Designing a minibinder against a Bursaphelenchus SXP/RAL-2 protein

The target is an SXP/RAL-2 family Ani s 5-like cation-binding domain-containing protein from Bursaphelenchus, possibly just one domain of it.

Target sequence: MKFFIVFLCFATVTALYDHGPAERFWDLLKGLQGEKLQQVKEIVYDPDLTKRQTLEMMDDWVENQSPQIQALYKQSMDNFEQRDHARNAQLDRKAEHLSVAGRELEAEIRAIYDNLDLTDRHTCESVAEVVSMSAHVLQKELGISPPPCDEVFKTLHKH

Starting binder: SNILDLLSDDQFHELLDIFEKYPGDSPKAWKKGKEFLKKNGFSDEEAEEILAAMMYFFGFRFFR

Modelled complex:
């Protein structure tokens, strides 16, 4: 229950704006086993990589794989692009109904999640800062709260 | 070295299949995932940590 409550707070902003670091690799991960699955997990779950570094390392890894794995990777990325397009369309529709200040906050949050030069922790911390500094009325308008980054990453990456 | 390393490959794939089955219904996906993990010998706390990690890495939309 404790972790569920922490993740409900995390999930409010994450469910609206974040793609999750492994989401684009969904179909690839379902199709892999053994050593190859472990190799991809080590790249995708690495907390020290920026989103750009993860994409670059995955592109490099895939270039050395069989045509079957290369096709699976392309399918995974294409399926993600379709979901991402649908998500952005949904966010744009919701933004039409926001106040001017609400749209500005929404755009700032979306820009942080789209920044490929951040690690997952830096993304979370930047969103938490922006949301916590915003007026409570705007947080309520967008239906968000600051994510509890320390608790989330402590749970995900035990040392 | 994260909580998802506790899963075997088969357990990992089964969780992904469960999440695909209940898109946009996160309470049901969470419930079914937790039931699966407990049947596989994970404690209540381990199951919740694993599900939280899955939600994080794969996007909450699969649970919504």
């Amino acid at each position: 229950m404790k972790f569920f409550i922490v993740f409900l707070c995390f999930a409010t902003v994450t469910a609206l704006y974040d793609h999750g670091p492994a989401e684009r690799f969904w179909d690839l991960l379902k199709g892999l086993q053994g050593e190859k699955l472990q190799q991809v997990k080590e790249i995708v779950y690495d907390p020290d990589l920026t989103k750009r570094q993860t994409l670059e390392m995955m592109d490099d890894w895939v270039e050395n794989q069989s045509p079957q794995i290369q096709a699976l990777y392309k399918q995974s990325m294409d399926n993600f692009e379709q979901r991402d397009h649908a998500r952005n369309a949904q966010l744009d529709r919701k933004a039409e109904h926001l106040s001017v200040a609400g749209r500005e906050l929404e755009a700032e949050i979306r820009a942080i999640y789209d920044n490929l030069d951040l690690t997952d922790r830096h993304t979370c911390e930047s969103v938490a800062e922006v949301v916590s500094m915003s007026a409570h009325v705007l947080q309520k308008e967008l239906g968000i709260s600051p994510p509890p980054c320390d608790e989330v990453f402590k749970t995900l990456h035990k040392h | 070295s994260n909580i998802l390393d506790l899963l075997s490959d088969d357990q990992f794939h089964e969780l992904l299949d469960i999440f695909e089955k209940y898109p946009g219904d996160s309470p049901k996906a969470w419930k079914k995932g937790k039931e699966f993990l407990k049947k596989n010998g994970f404690s209540d706390e381990e199951a919740e940590e694993i599900l939280a990690a899955m939600m994080y890495f794969f996007g909450f939309r699969f649970f919504r």

All structures here are computer models, and the effects on binding are predicted from them rather than measured.

Problem: With the starting binder as our baseline, does L4Y + F58L compromise binding?

Solution: No, predicted binding is intact, and the baseline stays. Binder Tyr4 keeps the contact with target Tyr45 and adds Leu156. The smaller Leu58, in the binder's third helix, still meets target Ala22 and Trp26 but no longer reaches Leu29. Gains and losses may cancel.

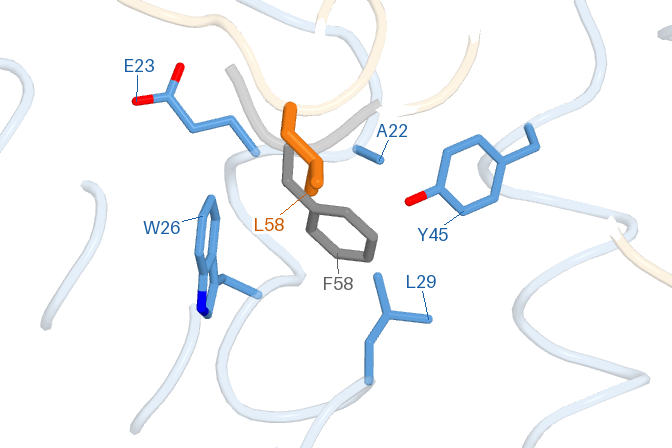
F58L near target Ala22, Trp26 and Leu29, with the old side chain gray, the new one orange and target residues blue. Dashes in these pictures mark polar contacts in a single prediction; some don't hold up in repeat predictions, and the text doesn't count them.

Problem: Is binding impaired by S1E + H13I?

Solution: Yes, severely, in the model, so both substitutions are dropped. His13, in the binder's first helix, hydrogen-bonds to the backbone of target Leu29 and Leu32. Isoleucine has no polar side-chain atoms and keeps only a contact with target Lys30. Losing those bonds plausibly outweighs binder Glu1's new backbone bond to target His157.

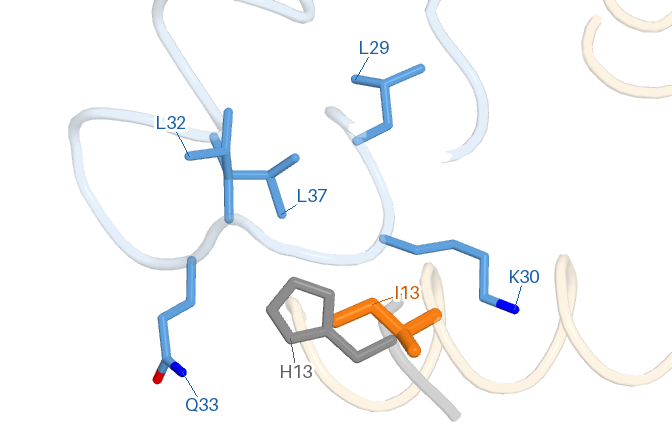
H13I beside target Leu29, Lys30 and Leu32.

Problem: After I3V + E48D + R61Y, how well does this binder bind?

Solution: Probably about as well as before, and the baseline stands. Binder Tyr61 trades arginine's unfavorable approach to target Arg87 for contacts with Ala15 and Asp18. Binder Val3 pairs its backbone with target Thr155, while Asp48 makes no lasting contact. The binder also shifts, breaking its Glu49 salt bridge to target Lys158.

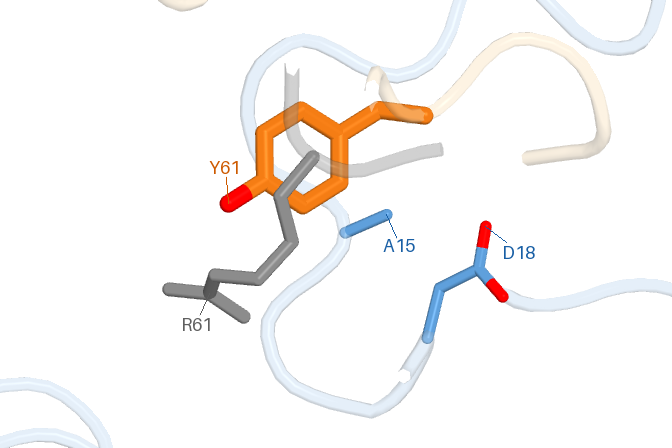
R61Y by target Ala15 and Asp18, with the old binder overlaid on the new pose.

Problem: Does the binder bind better with F19L + R61E + R64I?

Solution: No, the prediction is about the same, so nothing is kept. Binder Leu19 takes over phenylalanine's contact with target Trp26. In the binder's tail, Glu61 and the backbone of Ile64 hydrogen-bond to target Tyr17 and Ser145, respectively. Again, removing the repulsion from target Arg87 brings no net gain.

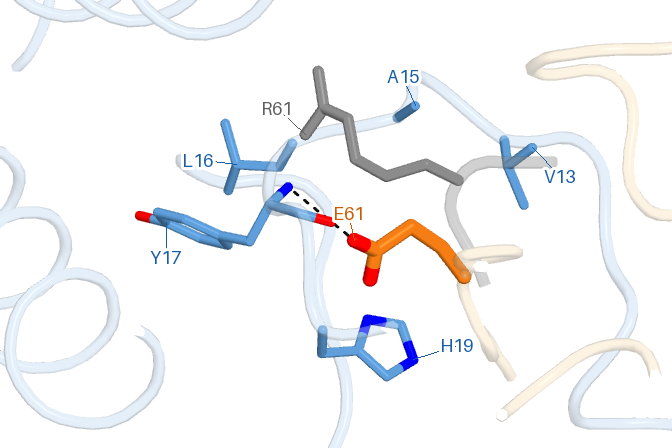
R61E near target Ala15 and Tyr17, with the old binder overlaid on the new pose.

Problem: Tell me if F19H + F62R compromises binding.

Solution: Predicted binding holds steady, and the baseline is unchanged. Binder His19 only grazes target Trp26. Binder Arg62 keeps phenylalanine's contact with Trp26 but loses target Glu23 and puts a positive charge near Arg83. Neither phenylalanine seems essential in this pose.

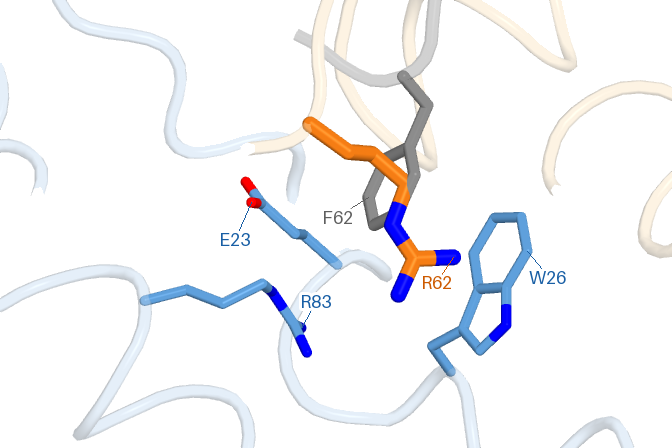
F62R among target Glu23, Trp26 and Arg83.

Problem: Is binding impaired by E49Q + A52I + F63Y?

Solution: Not at all; it is predicted to improve, and this variant becomes the baseline. The binder settles into a new position. Its Ile52 reaches target Glu151 and Val152, where alanine touched Phe7. Its Tyr63, replacing an unengaged phenylalanine, meets target Ala11, Gly143 and Ile144 and pairs backbones with Leu8. Its Gln49 keeps target Thr155 but gives up the Lys158 salt bridge. More buried surface may explain the gain, though no single substitution can be credited.

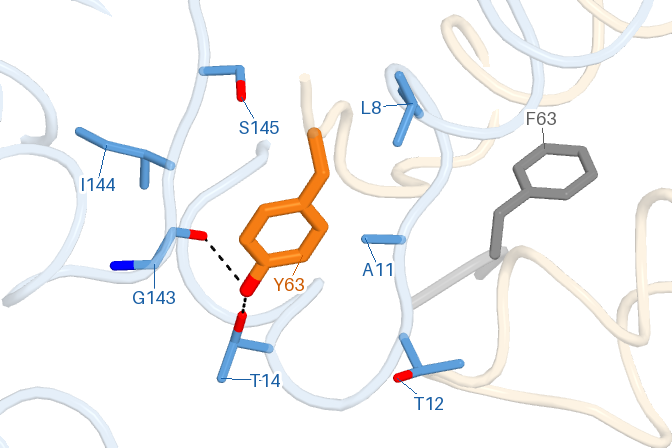
F63Y near target Leu8, Ala11, Gly143 and Ile144, with the old binder overlaid on the new pose.

Problem: After A53V + F58R, how well does this binder bind?

Solution: Probably better than before, and both substitutions join the baseline. Binder Val53 offers target Leu156 more hydrophobic bulk than alanine did. Binder Arg58 keeps target Trp26, yet gives up Ala22, Leu29 and Tyr45 and approaches the positive Arg83. These contacts do not readily explain the gain.

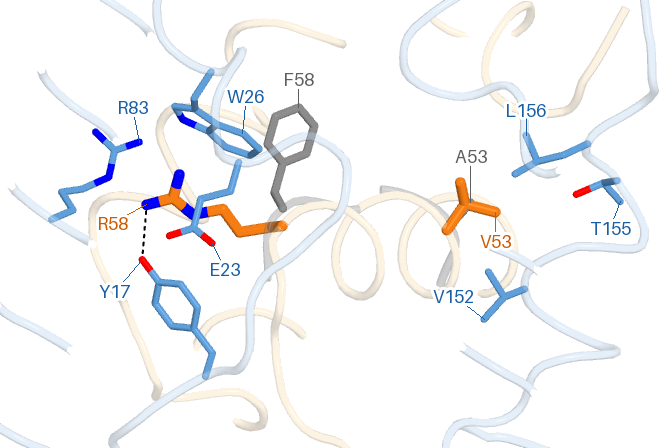
F58R and A53V, with target Trp26, Arg83 and Leu156.

Problem: Does the binder bind better with W30F + Y56L?

Solution: No, it is predicted to bind worse, so the baseline stays. Binder Tyr56 lies against target Pro21, Cys124, Pro147 and Val152; leucine meets only Val152 and Phe153. In the binder's second helix, Phe30 loses tryptophan's contact with target Phe7. The smaller side chains may fill the site less well.

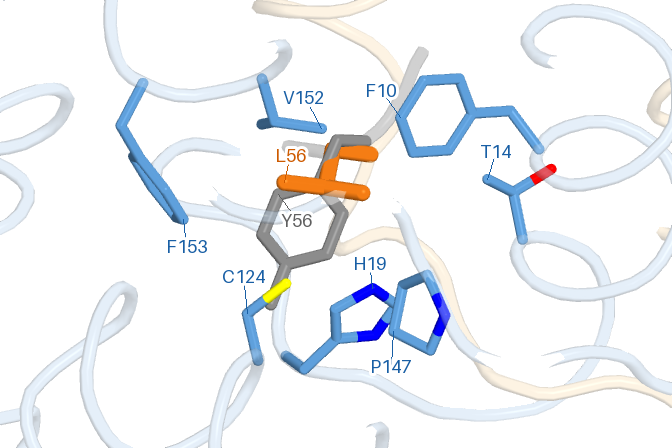
Y56L among target Cys124, Pro147, Val152 and Phe153.

Problem: Does Y56F + F57M compromise binding?

Solution: Yes, modelled binding weakens, and the variant is set aside. Binder Phe56 picks up target Phe153 but loses Pro21 and Pro147. Binder Met57 retains target Pro21, Tyr45 and the backbone bond to Ala22, but not Phe153 or Leu156. A flexible chain may fit this hydrophobic patch less snugly than a ring, though either substitution could be responsible.

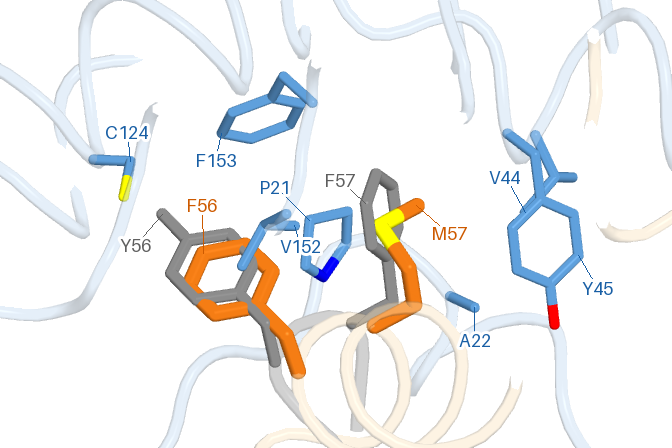
F57M and Y56F, with target Pro21, Tyr45, Val152 and Phe153.

Problem: Is binding impaired by D10A + F57I + F62L?

Solution: Yes, the predicted loss is large, and we keep the baseline. Binder position 10 makes no lasting contact either way. As the binder moves, its Ile57 retains only target Pro21, and its Leu62 loses phenylalanine's contacts with target Phe7, Ser145 and Pro148. Isoleucine's branched shape may suit the site at 57 poorly.

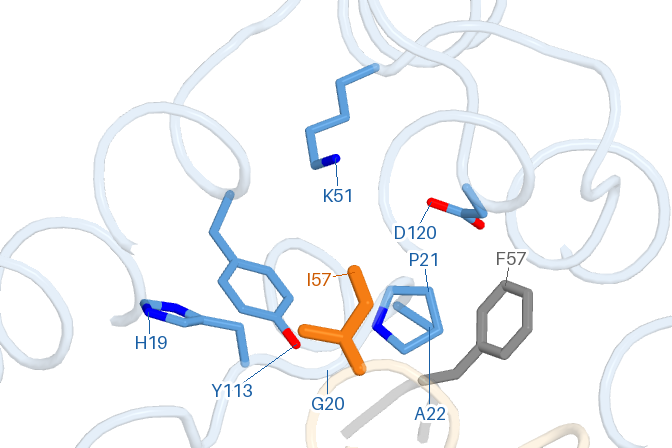
F57I near target Pro21 and Ala22.

Problem: After G24Y + W30H + R61D, how well does this binder bind?

Solution: Probably about as well as before; none is carried forward. Binder Tyr24 only brushes target Ala15, and His30 loses target Phe7. Binder Asp61 touches target Thr14 and forfeits arginine's salt bridge to Asp18, perhaps offset by a new one between binder Arg58 and target Glu23. Binder Trp30 looks dispensable, which points toward Y56L in the earlier loss.

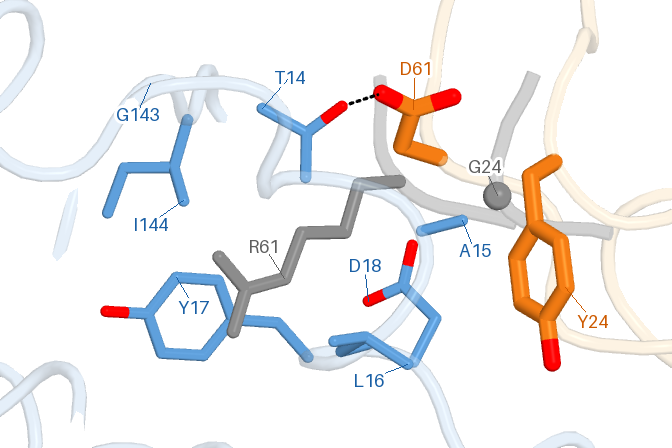
R61D and G24Y, with target Thr14, Ala15 and Asp18.

Problem: Does the binder bind better with F57A + F62P?

Solution: No, the model says worse, and the baseline remains. Binder Ala57 is too short to fill phenylalanine's place among target Pro21, Tyr45, Phe153 and Leu156. Binder Pro62, which has no backbone NH to donate, loses the bonds to target Ser145. Either loss could contribute as the binder shifts.

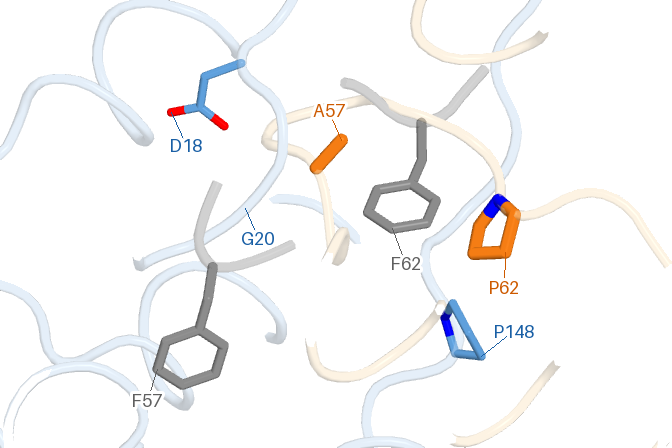
F57A and F62P, with target Asp18, Gly20 and Pro148 and the old binder overlaid on the new pose.

Problem: Tell me if N2V + F12L + Y63H compromises binding.

Solution: It does, badly, by prediction, so we discard it. Binder Val2 slips away from target Leu156. Binder Leu12 keeps target Leu37 and Lys41 but loses Leu29 and Tyr45, which phenylalanine reached. Binder His63 loses tyrosine's hold on target Phe10, Gly143 and Ile144. Several anchors loosen together, so the blame cannot be divided.

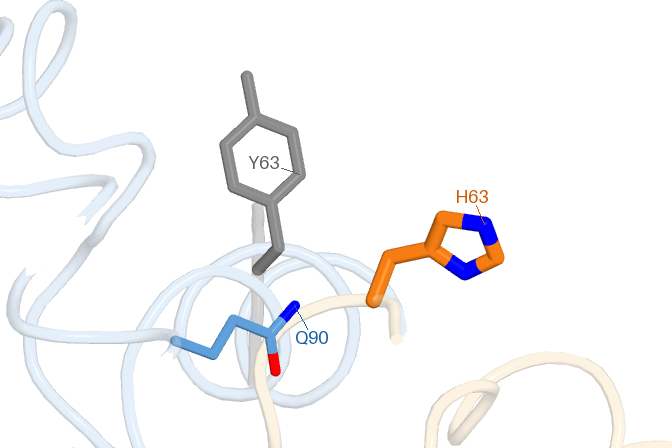
Y63H near target Gln90, with the old binder overlaid on the new pose.

Problem: Is binding impaired by E48D + Q49E + R58F?

Solution: Yes, predicted binding declines, and the baseline stays. Binder Asp48 touches target Phe3, Glu49 restores the salt bridge to target Lys158, and Phe58 regains target Ala22, Leu29 and Tyr45. These apparent gains do not explain the result. The variant does undo substitutions from both earlier improvements, and the binder moves.

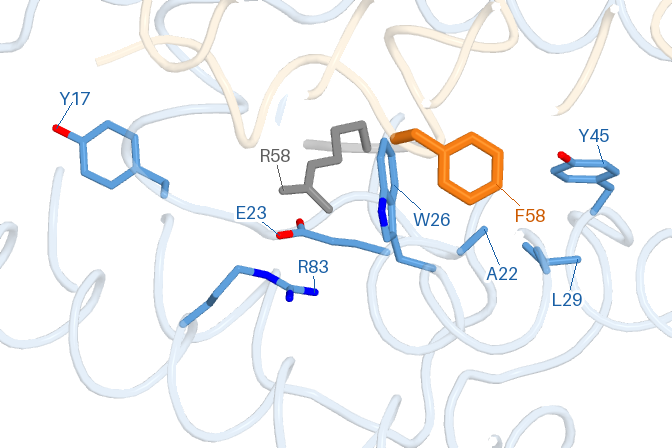
R58F among target Ala22, Trp26, Leu29 and Tyr45.

Problem: After D17A + F60L + F62L, how well does this binder bind?

Solution: Probably about as well as before, leaving the baseline in place. Binder Ala17 loses the salt bridge to target Lys30, Leu60 replaces a ring that was hardly engaged, and Leu62 keeps only target Pro148. Since F62L is tolerated here, F57I becomes the likelier cause of the large loss when they appeared together.

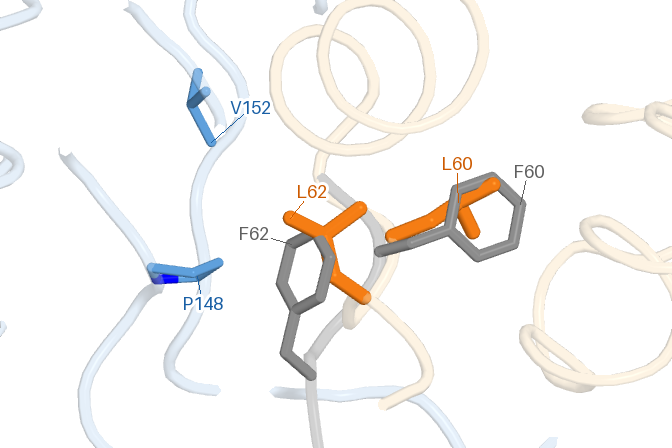
F62L and F60L, with target Pro148 and Val152 and the old binder overlaid on the new pose.

Problem: Does the binder bind better with G24Y + W30F + E48W?

Solution: No, computed binding is about the same, and nothing is adopted. Binder Tyr24 reaches target Tyr17 and Gln90 from a loop, Phe30 again loses target Phe7, and Trp48 merely skims target Glu151. Extra bulk at these apparently peripheral positions yields no net benefit.

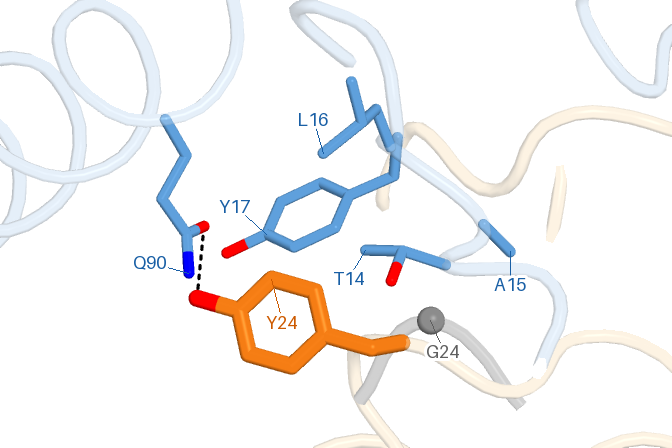
G24Y beside target Tyr17 and Gln90.

Problem: Does Q49H + F57M + R61Y compromise binding?

Solution: Yes, predicted binding falls sharply, and the variant is dropped. Binder His49 loses target Thr155, and Tyr61 exchanges the salt bridge to target Asp18 for contacts with Leu16, His19 and Arg87. Binder Met57 keeps target Pro21 but moves toward Pro47 and Asp120, abandoning Ala22, Tyr45, Phe153 and Leu156. Position 61 has tolerated change, so Phe57's removal is a leading suspect.

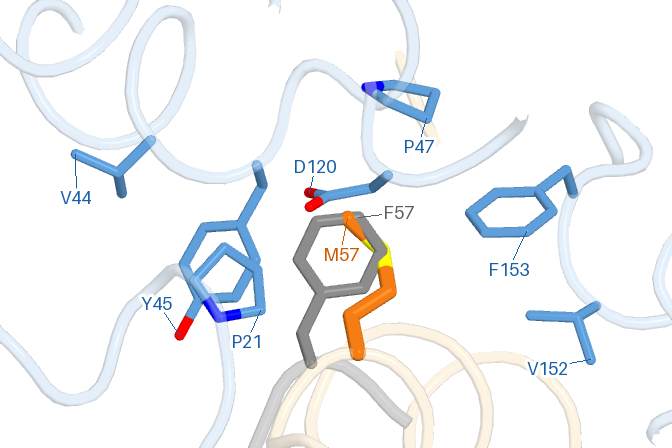
F57M near target Pro21, Pro47 and Asp120.

Problem: Is binding impaired by D10P + R58K?

Solution: No, it is predicted to be preserved, and the baseline stands. Binder Pro10, like aspartate, has no lasting target contact. Binder Lys58 mimics arginine beside target Trp26 and Arg83 and adds a salt bridge to Glu23. Either long, positive side chain seems acceptable.

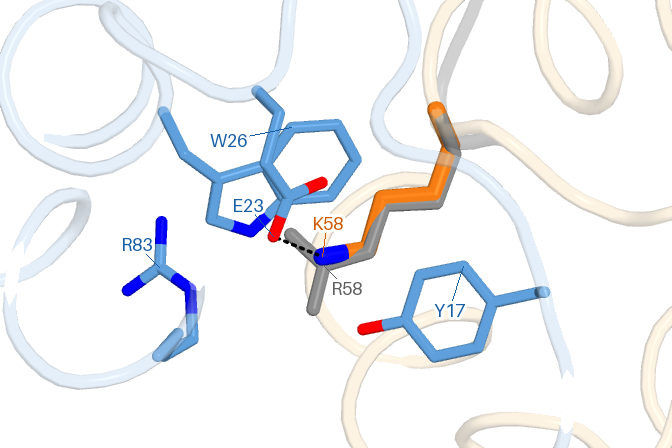
R58K among target Glu23, Trp26 and Arg83.

The best design overall carries E49Q + A52I + A53V + F58R + F63Y. It is predicted to bind far better than the starting binder, with a confidently modelled interface.

Final binder: SNILDLLSDDQFHELLDIFEKYPGDSPKAWKKGKEFLKKNGFSDEEAEQILIVMMYFRGFRFYR

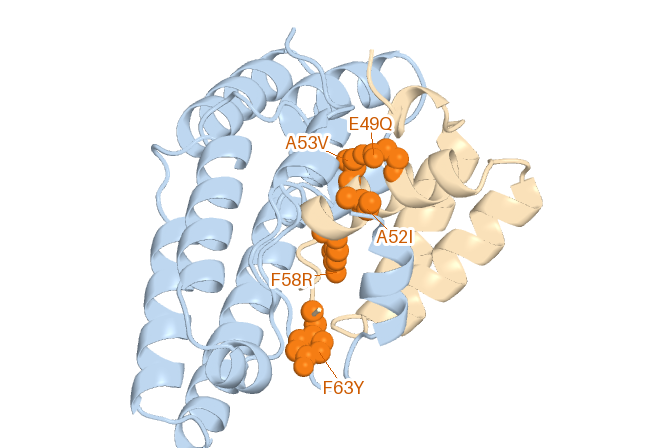
The final complex, with the target pale blue, the binder pale orange and side chains changed from the start as orange spheres.

What does this target want? The predictions favor neighboring aromatic rings on the binder's third helix: Tyr56 against target Pro21, Cys124, Pro147 and Val152, and Phe57 against target Pro21, Tyr45, Phe153 and Leu156. Every variant replacing either fares worse, although neither is ever changed alone. The favored designs also have branched hydrophobic residues at binder positions 52 and 53, facing target Val152 and Leu156, glutamine at 49, and arginine or lysine at 58 beside target Trp26.

Beyond that helix, the models favor keeping binder Phe12 against target Leu29, Leu37 and Tyr45, His13 bonded to the target backbone, and Tyr63 against target Phe10 and Ile144. Binder positions 10, 17, 19, 24, 30 and 60 to 62 appear more forgiving. Avoid shrinking the aromatic anchors or removing the hydrogen-bonding side chain at 13, and do not expect an extra contact or salt bridge to guarantee better predicted binding.